The target is a probable Fe(2+)-trafficking protein from a SAR86 cluster bacterium.

Target sequence: MQIILCKKYQEELPSLDAPPLPGEKGMHIFKNYSKKAWEAWIDLQTMLINENHLDLSDKSNRKWLNKQMGFFLDNKDYQRPSGYIPE

Starting nanobody, numbered sequentially along the chain: QVQLQESGGGSVQPGGSLTLSCAASGYTIKYMAVGWFRQAPGKENEGVAAISPLGGITTYADSVKGRFTISRDNAKDTVYLRMNSLKPEDTAIYYCASAQLLVGFKGGPDYWGQGTQVTVSS

Backbone model:
């Protein structure tokens, strides 16, 4: 675990202990986003899947979720589930 | 491809139990969806159980509901499949597989292990 400048929160925060995904995408997240940012995304992703009853075998739903991930990490407009309170 | 590794396979009598384990090298699987799949001789690969990132949601094939339990230990970065009340029909090669998003059993996971044999016979 290292302290990195988290691109989402623009502050120095603890990194993930290892890349959260294989490959270049995983390494990019590992180097640029804090554990806090990634875990917040995982929680939001779970809420989005549940609230919208997403069938993840459908490629369009997976593409939609990947867009929400990008919006979330870049602090752009993303879909928010009912009762979700951003940090 | 990705270095997922299964362990815990073997031979058991009908009604017996086994626990399979799955771990990764080079990345953490705790933020990935993980599934167990099996392929019996002469049959297509089928999904058995899946668990969401961090462990909040589980899914089971109808053929194993009530007998198999998927779980994860995020501190050990390991996913388990506890198999109880095993039947000869459960005989197969069992594969651990991971995906960035929870896919359930459709569409296939992104990364696969090498497989571990489970044999249920008298």
């Amino acid at each position: 675990m290292q302290i990195i400048l988290c691109k989402k929160y623009q502050e120095e925060l603890p990194s993930l202990d290892a890349p959260p995904l294989p490959g270049e995408k995983g390494m990019h997240i590992f180097k640029n986003y804090s554990k806090k940012a990634w875990e917040a995304w995982i929680d939001l992703q779970t809420m989005l899947i549940n609230e919208n009853h997403l069938d993840l075998s459908d490629k369009s739903n997976r593409k939609w979720l990947n867009k929400q991930m990008g919006f979330f990490l870049d602090n752009k407009d993303y879909q928010r589930p009912s009762g979700y309170i951003p940090e | 491809q990705v270095q997922l590794q299964e362990s815990g396979g073997g031979s058991v009598q009908p009604g017996g139990s086994l626990t399979l384990s799955c771990a990764a090298s080079g990345y953490t699987i705790k933020y990935m969806a993980v599934g167990w799949f099996r392929q019996a001789p002469g049959k297509e690969n089928e999904g058995v159980a899946a668990i969401s990132p961090l462990g909040g949601i589980t899914t089971y094939a109808d053929s194993v509901k009530g007998r198999f339990t998927i779980s994860r230990d995020n501190a050990k970065d390991t996913v388990y499949l506890r198999m109880n009340s095993l039947k000869p029909e459960d005989t197969a090669i069992y594969y651990c597989a991971s995906a960035q998003l929870l896919v359930g059993f459709k569409g296939g996971p992104d990364y696969w292990g090498q497989g571990t044999q489970v044999t249920v016979s008298s």

All structures and binding effects here are model predictions, not experimental findings.

## Candidate 1: A33G and L102F

The binder's A33, in CDR1, had no steady target contact, while its L102, in CDR3, lay against target L56. This mutant looked like an improvement in predicted binding and became the parent sequence. Neither new residue held a steady contact, so the contacts did not explain the gain.

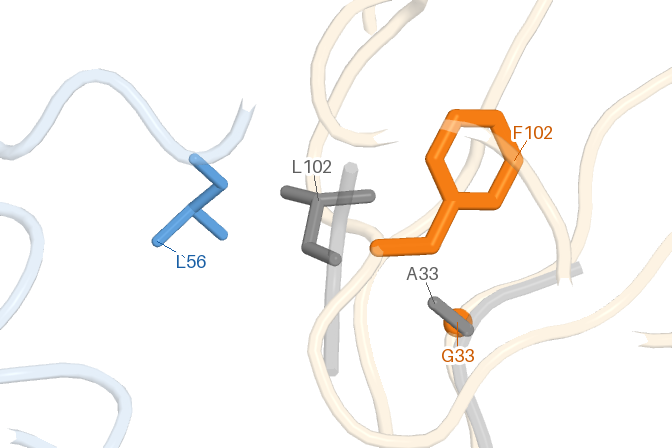
L102F and A33G with target L56, showing old side chains in gray, new ones in orange and target residues in blue. In every panel, a dashed line is a polar contact in that particular model; a bond that most other predictions lack is treated as absent in the text.

## Candidate 2: Y31H

In CDR1, Y31 packed against target L16, P20, W38, E39 and I42 and hydrogen-bonded to E39. The variant was predicted to perform far worse than the parent sequence, which stayed. No reliable pose emerged. Histidine's smaller, more polar ring probably suited this largely hydrophobic patch poorly.

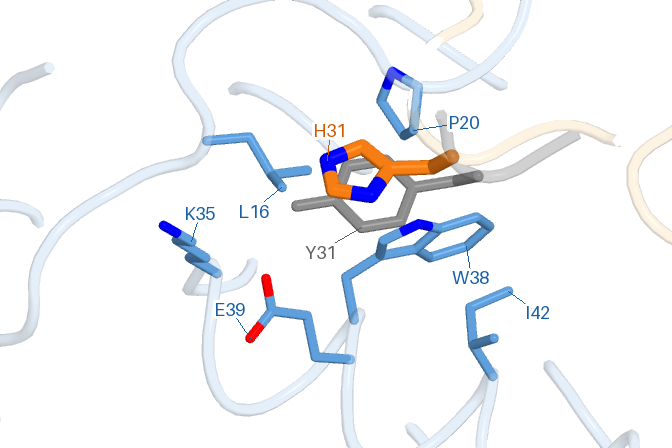
Y31H with target L16, P20, W38, E39 and I42.

## Candidate 3: Y31K

Lysine replaced the same tyrosine, beside target W38 and E39. The variant was predicted to bind much worse and was dropped. It could not be placed confidently. Lysine can pair with glutamate, but charge apparently could not substitute for tyrosine's broad ring.

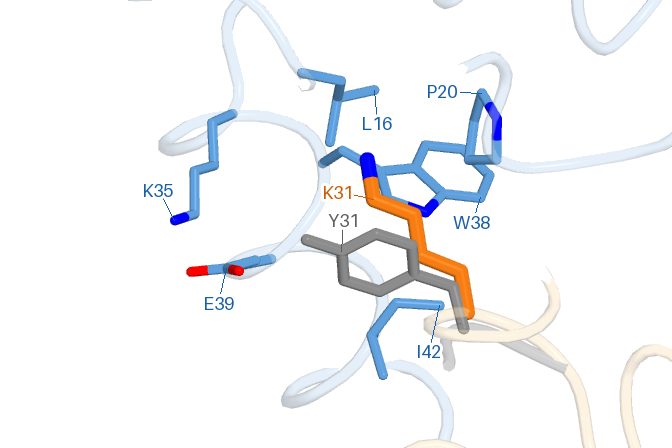
Y31K laid onto the parent's pose, with target W38, E39 and I42.

## Candidate 4: Y31F and K106L

Y31 lost its hydroxyl, the natural hydrogen-bond partner for target E39, and leucine replaced CDR3's K106, which grazed target S57. The predicted effect was much weaker binding, and the parent stood. The pose was again uncertain. The hydroxyl may have been essential, although K106L could have contributed.

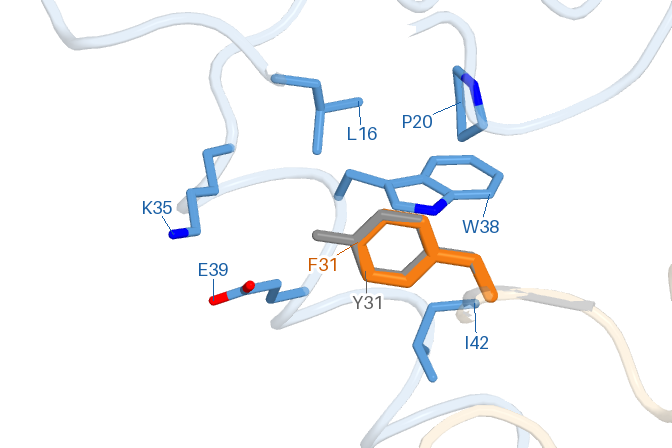
Y31F with target W38, E39 and I42.

## Candidate 5: L101F

CDR3's L101 rested on target Q45, R62 and L65. The mutant looked like a step forward in modelled binding and became the parent sequence. F101 kept those partners and added target L56 and N66. The larger, flat ring probably covered more of this surface, where even polar residues offer aliphatic stretches for packing.

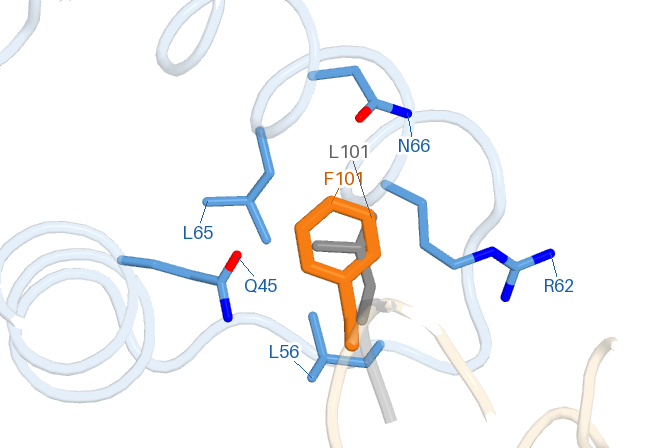
L101F with target Q45, L56, R62, L65 and N66.

## Candidate 6: Y31R and F101H

These mutations replaced Y31, beside target W38 and E39, and F101, which spanned target Q45, L56, R62, L65 and N66. Predicted performance fell far below that of the parent, which was retained. No dependable pose was found. Both broadly packed rings had become more polar side chains, and either change could have been responsible.

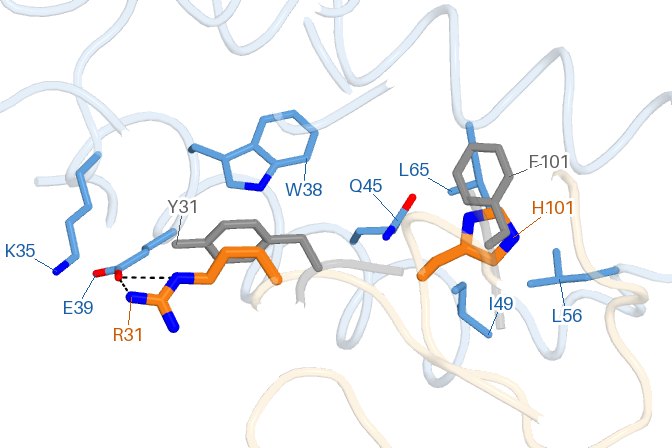
Y31R and F101H with target W38, E39, Q45, L56 and L65.

## Candidate 7: V103G and G108F

In CDR3, V103 leaned on target L56, and G108 made no lasting contact. The variant was expected to bind better and became the parent sequence. G103 only brushed L56, and F108 had no steady partner. However, binder Q100 gained a backbone hydrogen bond with target Q45, and binder F101 reached target I49. The loop may have settled differently, though neither mutation could be credited alone.

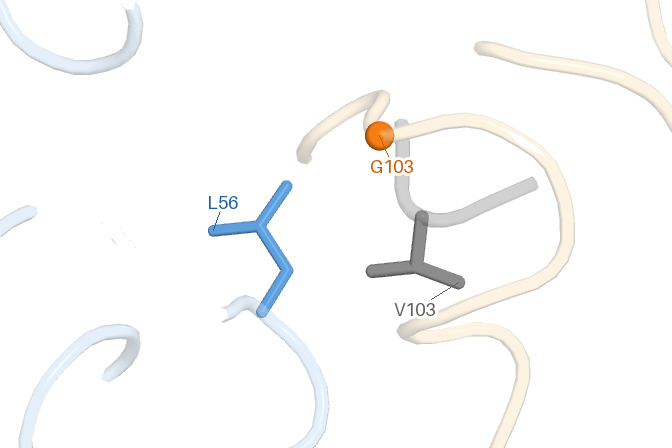
V103G with target L56.

## Candidate 8: M32W and Q100F

Binder M32 touched target L21 and P22. Binder Q100 touched L21 and hydrogen-bonded with target K25, N66 and, through backbone, Q45. The expected effect was weaker binding, so the parent stayed.

W32 added a hydrogen bond to the target's P20 backbone, and F100 packed against target L21, W38 and M69. Despite further gains elsewhere, Q100's hydrogen bonds were gone, as were the contacts of binder Y27 with target P19 and binder F101 with target I49. Extra bulk perhaps failed to repay these losses.

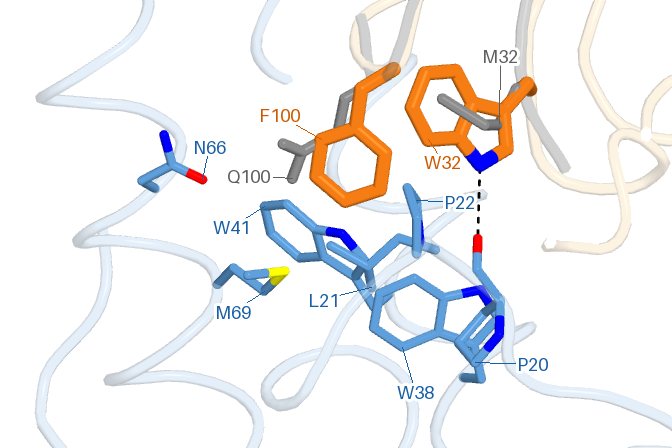
Q100F and M32W with target P20, L21, P22, W38, N66 and M69.

## Candidate 9: F101I and F102L

Binder F101 covered target Q45, I49, L56, R62, L65 and N66, whereas F102 skimmed I49 and L56. This mutant looked like a large step backward in predicted binding and was discarded. I101 retained only L56, R62 and L65, L102 grazed L56, and binder Q100 lost its backbone bond with Q45. Shrinking residue 101 was a plausible cause, though it was not isolated.

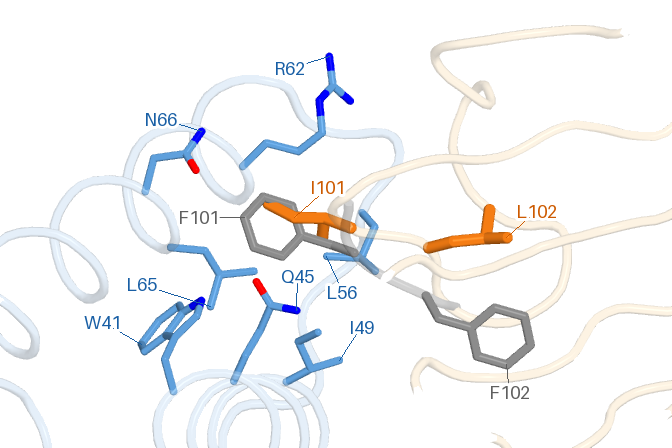
F101I and F102L with target Q45, I49, L56, R62, L65 and N66.

## Candidate 10: Y31R

Arginine alone now replaced Y31, which contacted target L16, W38, E39 and I42. The variant performed far worse than the parent in the predictions and was set aside. It yielded no trustworthy pose. As with lysine, a flexible cation seemed unable to replace tyrosine's combined packing and hydrogen bonding.

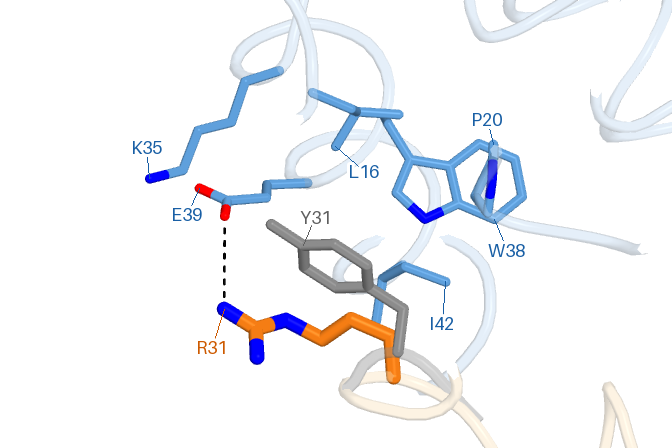
Y31R with target L16, W38, E39 and I42.

## Candidate 11: F102Y

Binder F102 lay in light contact with target I49 and L56. The variant was predicted to bind about as well, and the parent was kept. Y102 made the same glancing contacts, suggesting that the hydroxyl mattered little at the interface's edge.

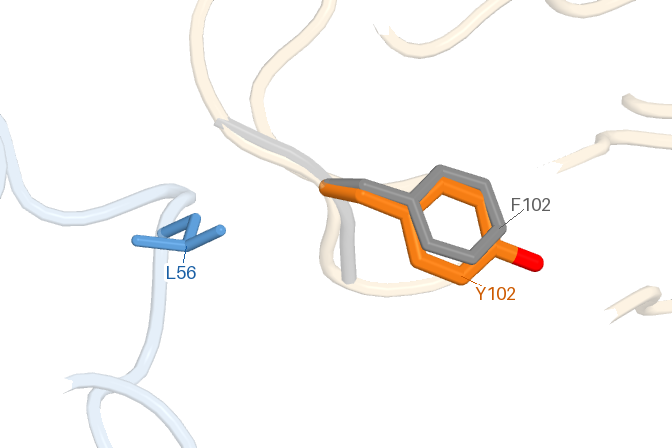
F102Y with target L56.

## Candidate 12: P109F

CDR3's P109 just brushed target R62. The predicted effect of P109F was stronger binding, and the variant became the parent sequence. F109 had no steady contact, but neighboring F108 now packed against R62. Meanwhile, binder M32 lost target P22, Q100 lost its backbone bond with target Q45, and F101 lost target I49. Removing proline may have freed the loop to lay an aromatic ring against arginine, a favorable pairing.

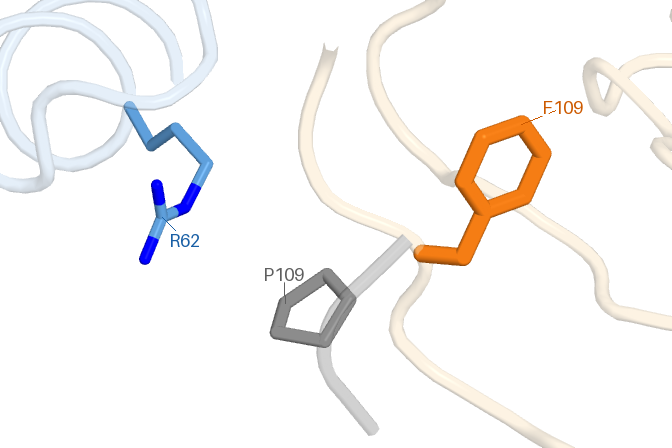
P109F with target R62.

## Candidate 13: T28Y

CDR1's T28 touched target A18 and shared a backbone hydrogen bond with target P19. The mutant looked like a setback in computed binding and was not kept. Y28 preserved both interactions and added target D17, while binder Y31 regained target P20. However, binder K30 came close to target K35, and repulsion between these positive charges may have outweighed the extra packing.

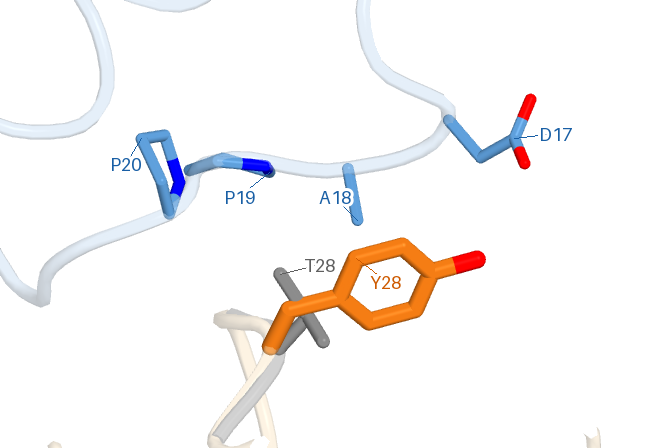
T28Y with target D17, A18, P19 and P20.

## Candidate 14: F101W and F108Y

Binder F101 packed against target Q45, L56, R62, L65 and N66, and F108 against R62. Predicted performance was far below the parent's, and both mutations were dropped. The new rings kept the same partners, but binder Q100 lost its hydrogen bond to N66. Tryptophan may have crowded the site, although F108Y could also have been responsible.

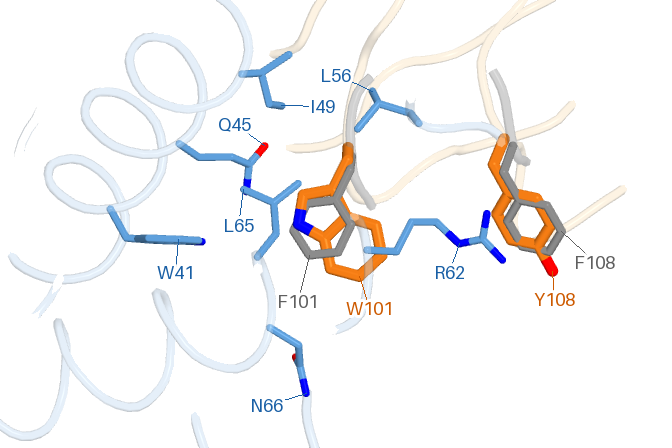
F101W and F108Y with target Q45, L56, R62, L65 and N66.

## Candidate 15: Y27M and G107W

CDR1's Y27 lay across target P19, L21 and P22, while CDR3's G107 grazed target L56 and S57. The variant was predicted to bind much worse, leaving the parent in place. M27 kept only P22, and W107 merely brushed L56. Despite new contacts elsewhere, binder T28 lost its backbone bond with P19, and Y31 lost target E39. Aromatic rings pack well on prolines, so removing Y27 may have unseated CDR1, though G107W could have contributed.

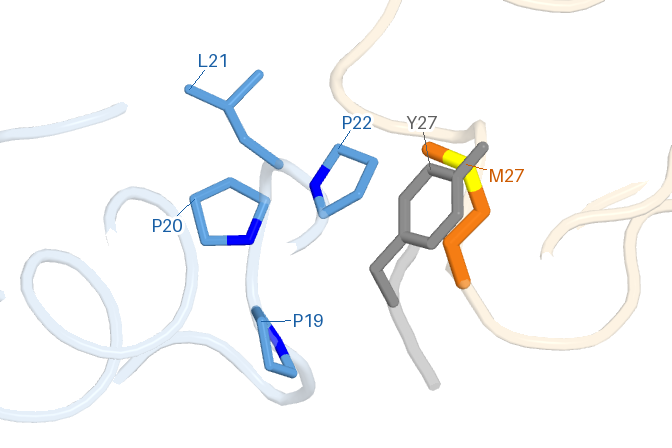
Y27M with target P19, P20, L21 and P22.

## Candidate 16: F108L and Y111F

In CDR3, F108 rested on target R62 and Y111 on target P22. The modelled effect was weaker binding, and the parent remained. Both replacements kept their partners, and binder M32 regained P22, so the contacts offered no explanation. Losing either the ring beside arginine or the tyrosine hydroxyl might have mattered.

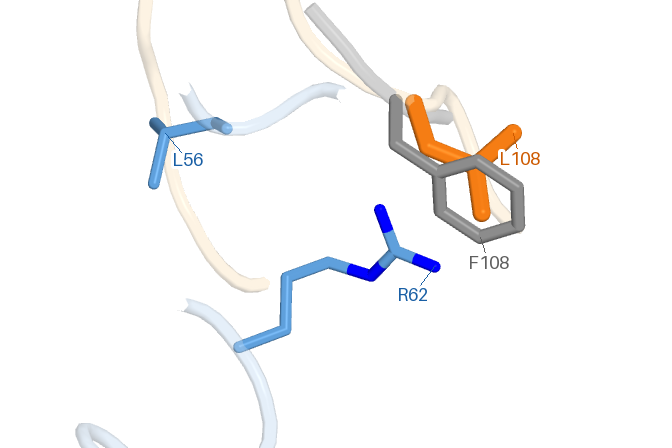
F108L with target L56 and R62.

## The resulting design

Candidate 12 was the best overall, carrying A33G, L101F, L102F, V103G, G108F and P109F. It had a confidently modelled interface and far better predicted binding than the starting nanobody.

Final sequence: QVQLQESGGGSVQPGGSLTLSCAASGYTIKYMGVGWFRQAPGKENEGVAAISPLGGITTYADSVKGRFTISRDNAKDTVYLRMNSLKPEDTAIYYCASAQFFGGFKGFFDYWGQGTQVTVSS

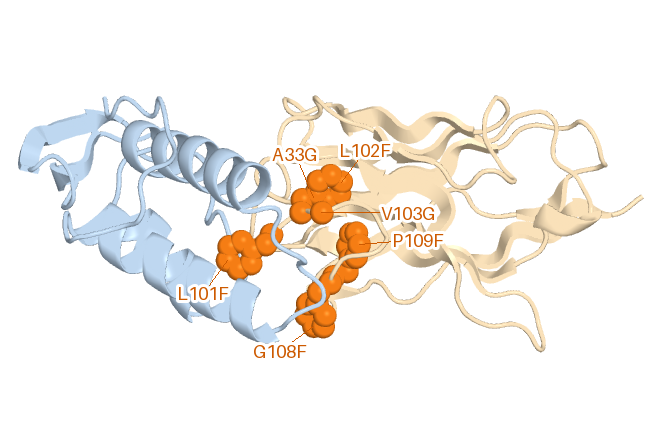
The final complex, with the target pale blue, the binder pale orange and the mutated side chains as orange spheres.

The predictions favored two aromatic anchors on the binder. Y31 packed against target L16, W38 and I42 and hydrogen-bonded to E39, and every variant replacing it fared far worse. F101 covered target Q45, L56, R62, L65 and N66. It outperformed leucine, while histidine, isoleucine and tryptophan, each tried alongside another mutation, did poorly.

Around these anchors, the favored binder had tyrosines at 27 and 111 against the target's proline-rich loop, a small T28 bonded through its backbone to target P19, a polar Q100 hydrogen-bonded to target N66, and an aromatic F108 against target R62. Phenylalanine beat proline at 109, and position 102 tolerated phenylalanine or tyrosine. The predictions argued against putting a positive charge at 31, bringing binder K30 near target K35, or adding bulk at the cost of existing hydrogen bonds.